# Mutational analysis of a nanobody designed against an ABM domain

The nanobody covers a surface of helix, strand and connecting loop on an ABM domain-containing protein from Gammaproteobacteria, where hydrophobic side chains lie among acidic and polar ones.

Target: MSTQANKPLTIVATIKAKPEHVEQVKTELLKLTAASQDDQGCIQYDLHQENANSNGFVVYEIWENNECLQQHVQSPHFQNYVQVTDGMVDEFVVTEMTVIS

Starting nanobody: EVQVVESGGGLVQPGGSLRLSCAASGFTFSSSRRSMAWYRQAPGNQHERVAIIRPFGITLYRDSVKGRFTISRDNAKNTGYLQMNSLKSEDTAVYYCATDTREGSFYFDSFEYWGQGTQVTVSS

Modelled complex:
């Protein structure tokens, strides 16, 4: 068993809303955040808005393992977020990471 | 180099069915990481998105095709599909497959790679 197999999964999700949809995307991200914090294996799920660029958002996430992340992305609240915000977002990029310190 | 090639278009009567294929080369589809979409364009109109698979298998459809069209992909064959049932004359268009190969990308309003198109004609 390697020490990497025991480490949680870190996710940084970057969302760039279209300028005309910033408030709508923010509202939907807040709903997603509240629901996601109750998901199985969710250690951390924090929504951020960029200070200098109000249409930029980042979700910082820590999950117990990849299975928990997969269940999250299959959840009704995640799928609803994607459906409702379709056409409102210029970019949604997910980066998966492992802590190395 | 990355390419996608559409096939399966043709002439069909109203109420009929067609299955379009999108064969990929130069990259491998991943059900968890890549979007693949079908667009169509009728003469005199702009491109419109018909259906899309987002990462993690999330599918979205244009309202006018919901319940009639199904987008899917077969990673073993490196091929995406659009099953079109209950076809109507307004579905007549050139259909295009589009994809994005960037890692970590979930979706964009535009795609990097497009096929040449396959004609679908619904006529009695």
């Amino acid at each position: 068993m390697s020490t990497q197999a025991n480490k949680p999964l870190t996710i940084v999700a970057t969302i760039k809303a279209k300028p005309e949809h910033v408030e709508q995307v923010k509202t939907e991200l807040l709903k997603l955040t509240a629901a996601s914090q109750d998901d199985q294996g969710c250690i951390q799920y924090d929504l951020h808005q960029e200070n200098a660029n109000s249409n930029g958002f980042v979700v910082y996430e820590i999950w117990e393992n990849n299975e928990c992340l997969q269940q999250h992305v299959q959840s009704p609240h995640f799928q609803n977020y994607v459906q409702v915000t379709d056409g409102m977002v210029d970019e949604f990029v997910v980066t998966e990471m492992t802590v190395i310190s | 180099e990355v390419q996608v090639v559409e096939s399966g278009g043709g002439l069909v009567q109203p109420g009929g069915s067609l299955r379009l294929s999108c064969a990929a080369s130069g990259f491998t589809f991943s059900s968890s990481r890549r979007s693949m979409a079908w667009y169509r364009q009728a003469p005199g109109n702009q491109h419109e998105r018909v259906a899309i698979i987002r990462p993690f298998g999330i599918t979205l459809y244009r309202d006018s095709v919901k319940g009639r069209f199904t987008i899917s992909r077969d990673n073993a064959k490196n091929t995406g599909y659009l099953q079109m049932n209950s076809l109507k004359s307004e579905d007549t268009a050139v259909y295009y497959c589009a994809t994005d190969t960037r890692e970590g990308s979930f979706y964009f309003d535009s795609f990097e790679y497009w096929g040449q198109g396959t004609q679908v004609t619904v006529s009695s």

Numbering is sequential along each chain and follows no antibody scheme. Initially, CDR2 lies against the target's helical residues from V73 to Q83, while CDR3 pairs with the strand bearing F92 and V94. All structures and outcomes are computed, with binding judged by a score of the modelled interface rather than by experiment.

Mutations are always in the nanobody. Each mutant is built on, and compared with, the best design so far, called the reference.

## 1. Positions 31, 33 and 56

Combining S to G at position 31, R to Y at 33 and F to W at 56 is predicted to boost binding, and this mutant becomes the reference. The contacts do not explain the gain: residue 31 stays off the target, residue 33 loses its salt bridge to target E96, and W56 meets target V73 as phenylalanine does.

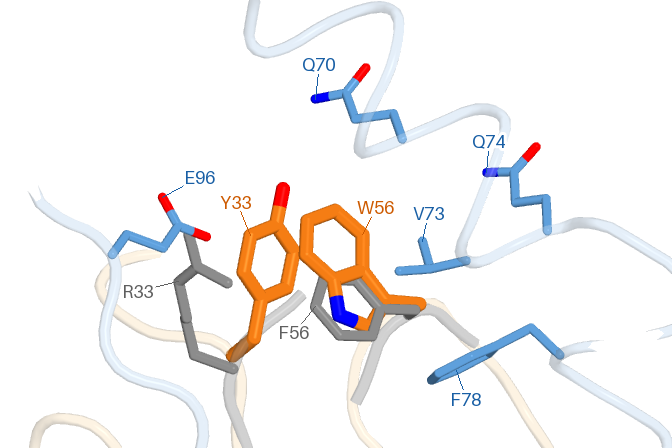
F to W at 56 and R to Y at 33 near target V73 and E96, with old side chains gray, new ones orange and target residues blue. In every panel, a dashed line is a polar contact in that particular model; the text follows the consensus of the predictions, so the two can differ.

## 2. Position 107

With Y to T at position 107, predicted affinity falls. Threonine touches target V93 but gives up tyrosine's packing and backbone hydrogen bond with F92, and nanobody D109 loses its salt bridge to target K18. The larger side chain may help seat CDR3.

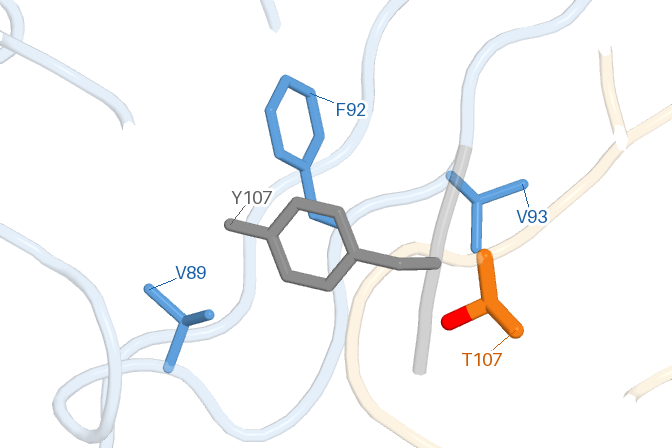
Y to T at 107 beside target V89, F92 and V93.

## 3. Positions 54, 56 and 104

R to L at position 54, W to Y at 56 and G to N at 104 are together predicted to stabilize the complex, and all are carried forward. Y56 keeps target V73, adds packing against V94 and E96, and hydrogen-bonds to E96 and Q74. N104 bonds to the backbone of target V94 through both main chain and side chain, whereas L54 only grazes target V82. The added hydrogen bonds plausibly help, although no mutation is isolated.

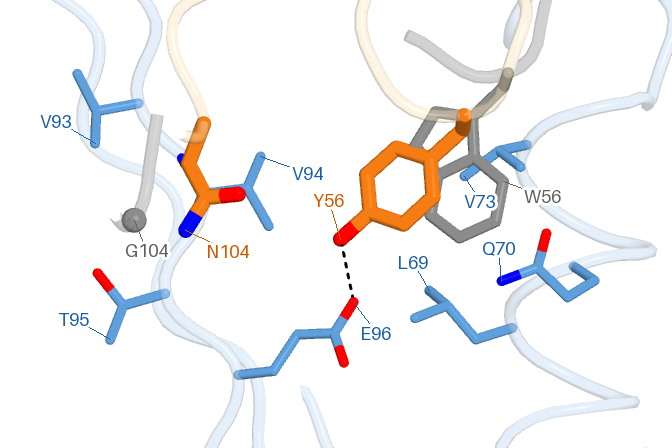
W to Y at 56 and G to N at 104 with target V73, V94 and E96.

## 4. Positions 104, 106 and 107

N to F at position 104, F to A at 106 and Y to L at 107 leave predicted affinity about level, so the reference stands. A106 sheds side-chain contacts with target F78, F92 and V94, but backbone pairing at 104 and 106 survives. The nanobody shifts, and fresh contacts, including its P55 against target F92, may compensate.

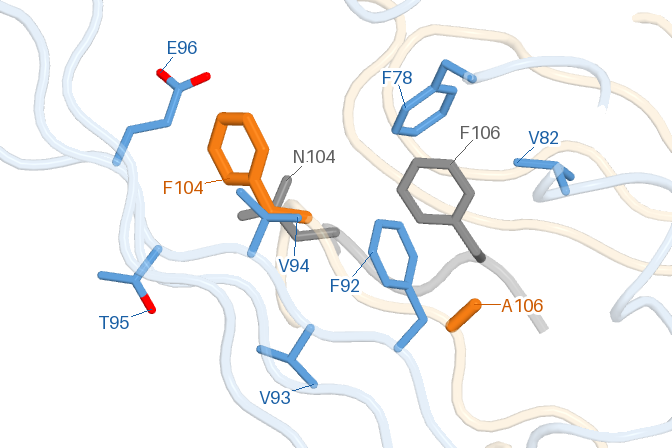
N to F at 104 and F to A at 106 near target F78, F92 and V94.

## 5. Positions 55, 56 and 104

The mutant with P to L at position 55, Y to F at 56 and N to G at 104 is far inferior by the score. Lacking a hydroxyl, F56 cannot bond to target E96 and retains only V73. G104 loses the bonds to target V94, and L55 adds little. Losing both sets of hydrogen bonds probably contributes.

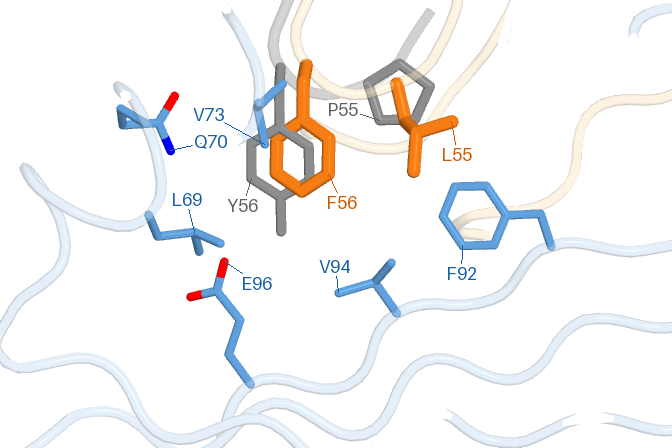
Y to F at 56 and P to L at 55 with target V73, F92 and E96.

## 6. Position 56

Y to H at position 56 is predicted to diminish binding. The nanobody adopts a different pose, in which histidine merely brushes target N66, Q70 and E96. The smaller, more polar ring seems a poor substitute against V73 and V94.

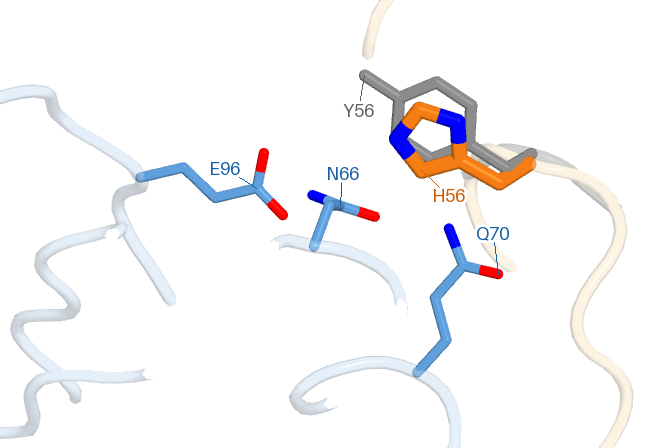
Y to H at 56 near target N66, Q70 and E96, with the old binder overlaid on the new pose.

## 7. Position 111

With F to P at position 111, predicted affinity rises, giving a new reference. Neither residue has a lasting target contact, so proline presumably acts by constraining CDR3. Nanobody Y33 now reaches target V94, and R102 forms a salt bridge with target E91. Y56 gains target Q70 while giving up V94 packing and its E96 hydrogen bond.

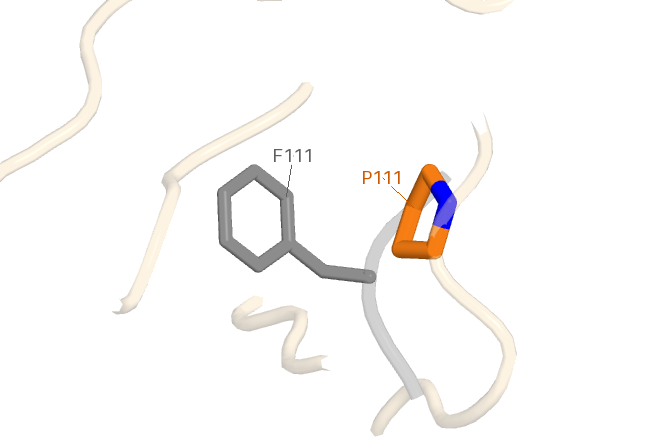
F to P at 111, with no target residue near enough to draw.

## 8. Positions 56, 58 and 106

Y to F at position 56, I to L at 58 and F to Y at 106 are predicted to destabilize the complex severely. Y106 stays on the strand but loses target V73 and F78, and residue 58 also leaves F78, which F56 now touches. A hydroxyl at 106 may suit this hydrophobic patch poorly, though the effects cannot be separated.

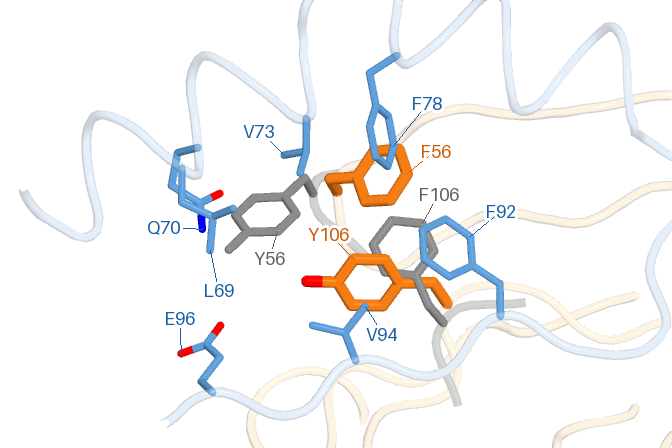
F to Y at 106 and Y to F at 56 around target V73, F78 and F92.

## 9. Positions 56, 105 and 106

After Y to L at position 56, S to Y at 105 and F to M at 106, predicted affinity falls steeply. Whereas F106 spans the target's helical face and strand, M106 makes no persistent contact. The pose shifts and nanobody N104 loses its backbone pairing with target V94, suggesting a loosened CDR3.

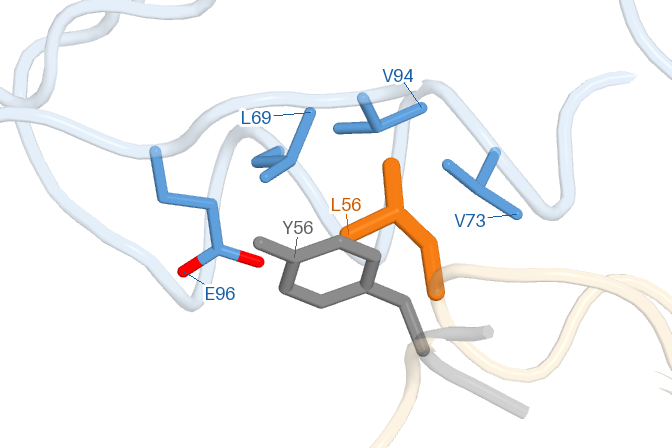
Y to L at 56 near target L69, V94 and E96, with the old binder superposed on the new pose.

## 10. Positions 33, 56 and 107

Y to H at position 33, with Y to F at both 56 and 107, is predicted to diminish binding greatly. H33 lacks tyrosine's contacts with target V94 and E96. F107 still lies against target V89 but forfeits hydrogen bonds to D86, G87 and F92. Since F56 keeps its packing, the losses at 33 and 107 offer the more visible explanation.

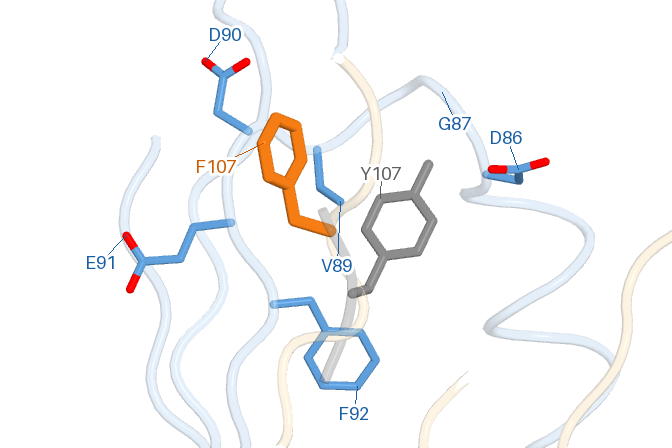
Y to F at 107 beside target D86, G87, V89 and F92.

## 11. Positions 33, 56 and 104

Y to N at position 33, Y to F at 56 and N to T at 104 yield a mutant far inferior by the score. N33 leaves the interface, and T104 loses asparagine's hydrogen bonds to target V94 and T95. Broader packing by F56 apparently cannot replace this hold on the strand.

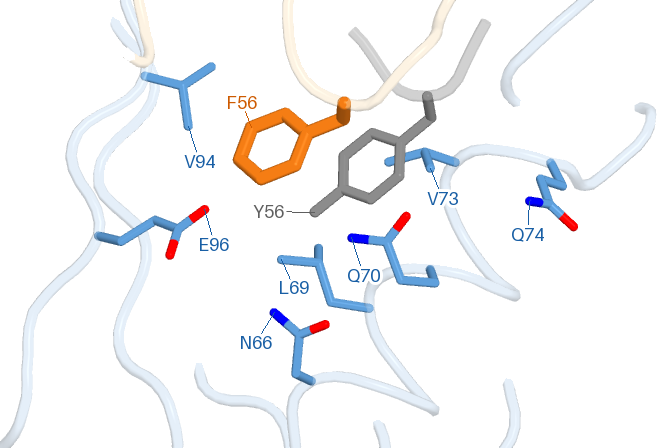
Y to F at 56 among target L69, V73, V94 and E96.

## 12. Position 60

L to V at position 60 is predicted to destabilize the complex markedly. Leucine rests against target V82, Q83 and D86, whereas the shorter valine scarcely reaches V82 and D86. Nanobody I58 also loses target Q79, and R102 its salt bridge, so reach at 60 may help position the wider interface.

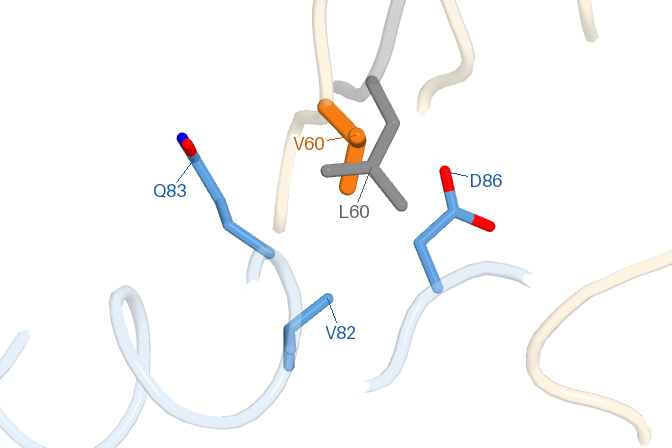
L to V at 60 opposite target V82, Q83 and D86.

## 13. Positions 33, 60 and 104

With Y to T at position 33, L to I at 60 and N to S at 104, predicted affinity falls. T33 loses target V94 and E96, I60 misses target Q83, and S104 preserves the bonds to target V94 but not T95. Nanobody Y107 also loses hydrogen bonds, so the cost may be spread over several sites.

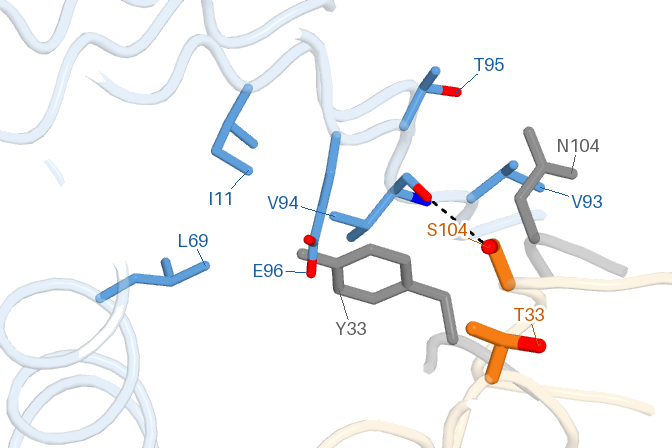
N to S at 104 and Y to T at 33 along target V94, T95 and E96.

## 14. Positions 33, 56 and 107

Y to A at position 33, Y to K at 56 and Y to N at 107 are predicted to diminish binding sharply. A33 makes no steady contact, K56 leaves target V73, and N107 touches only target V93. The nanobody moves, pulling its I58 off target F78 and Q79, which suggests that the tyrosines collectively help set the pose.

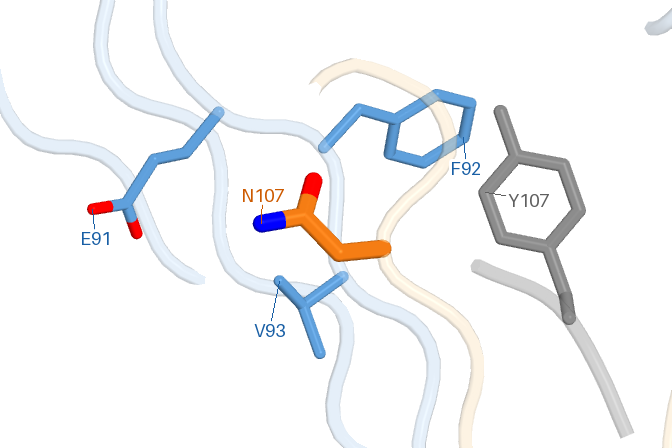
Y to N at 107 near target E91, F92 and V93, with the old binder overlaid on the new pose.

## 15. Positions 33, 106 and 107

The combination of Y to R at position 33, F to M at 106 and Y to F at 107 is inferior by the score. R33 forms a salt bridge with target E96, but M106 loses target V73 and V94, and F107 again lacks tyrosine's hydrogen bonds. The charge pair seems insufficient to offset these losses.

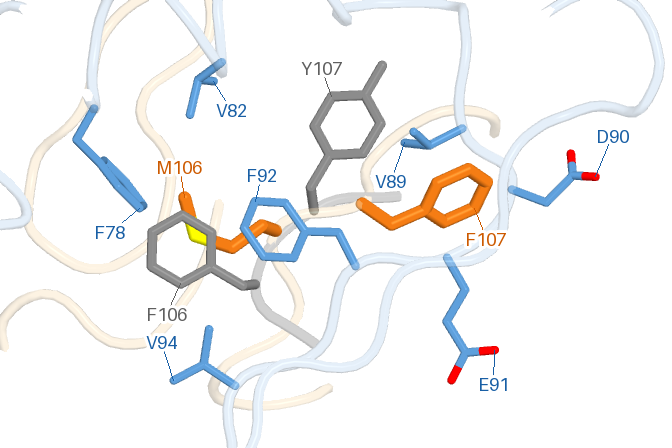
Y to F at 107 and F to M at 106 with target F78, V89 and F92.

## 16. Positions 58, 102 and 105

I to S at position 58, R to A at 102 and S to F at 105 are predicted to destabilize the complex. S58 exchanges packing against target F78 and Q79 for a hydrogen bond to Q79, and A102 cannot pair with target E91. The new contact between F105 and target V93 appears too little in return.

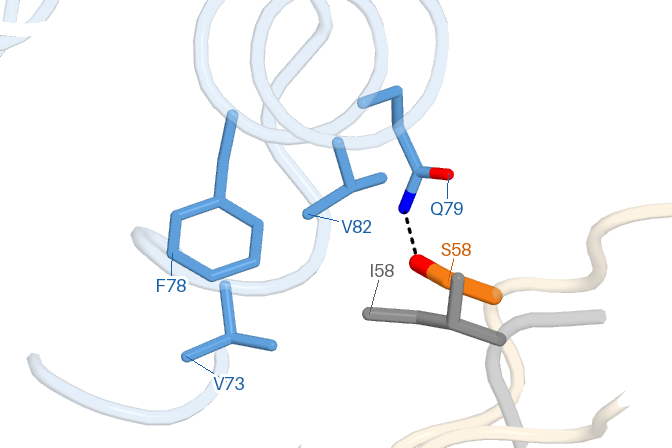
I to S at 58 beside target F78, Q79 and V82.

## What the target wants from a binder

Mutant 7 is the best design, far superior to the start by the score. It carries G31, Y33, L54, Y56, N104 and P111.

Final nanobody: EVQVVESGGGLVQPGGSLRLSCAASGFTFSGSYRSMAWYRQAPGNQHERVAIILPYGITLYRDSVKGRFTISRDNAKNTGYLQMNSLKSEDTAVYYCATDTRENSFYFDSPEYWGQGTQVTVSS

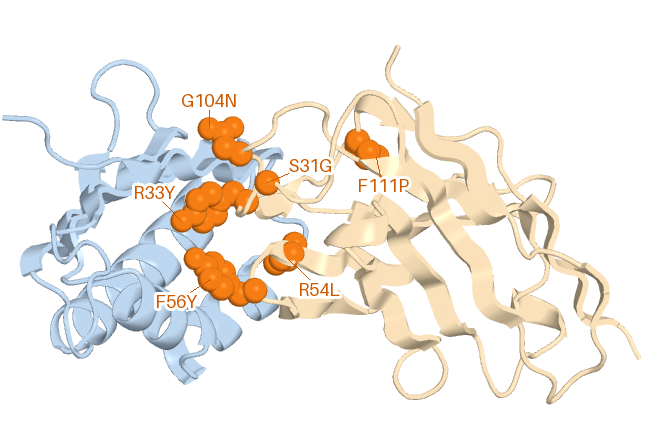
The final complex, with the target pale blue, the nanobody pale orange and side chains that differ from the start as orange spheres.

The predictions favor a binder that pairs with the target's strand while covering its helical face. On the strand, nanobody N104, F106 and Y107 bond to the backbone of target V94 and F92. A small hydrogen-bonding side chain suits 104 and a nonpolar ring suits 106, although one repacked mutant does about as well with neither. On the helical face, the preferred residues are tyrosine at 56, hydrophobic isoleucine at 58 and the full reach of leucine at 60.

Around this core, the target's acidic residues are met by donors and positive charges: E96 by Y33, D86 by Y107 and R49, and E91 by R102. Nanobody D109 pairs with target K18, and proline at 111 helps without direct contact.

Single mutations argue against valine at 60, histidine at 56 and threonine at 107. Replacing Y33, or removing the hydroxyl at 56 or 107, is also disfavored, though that evidence comes only from combined mutations.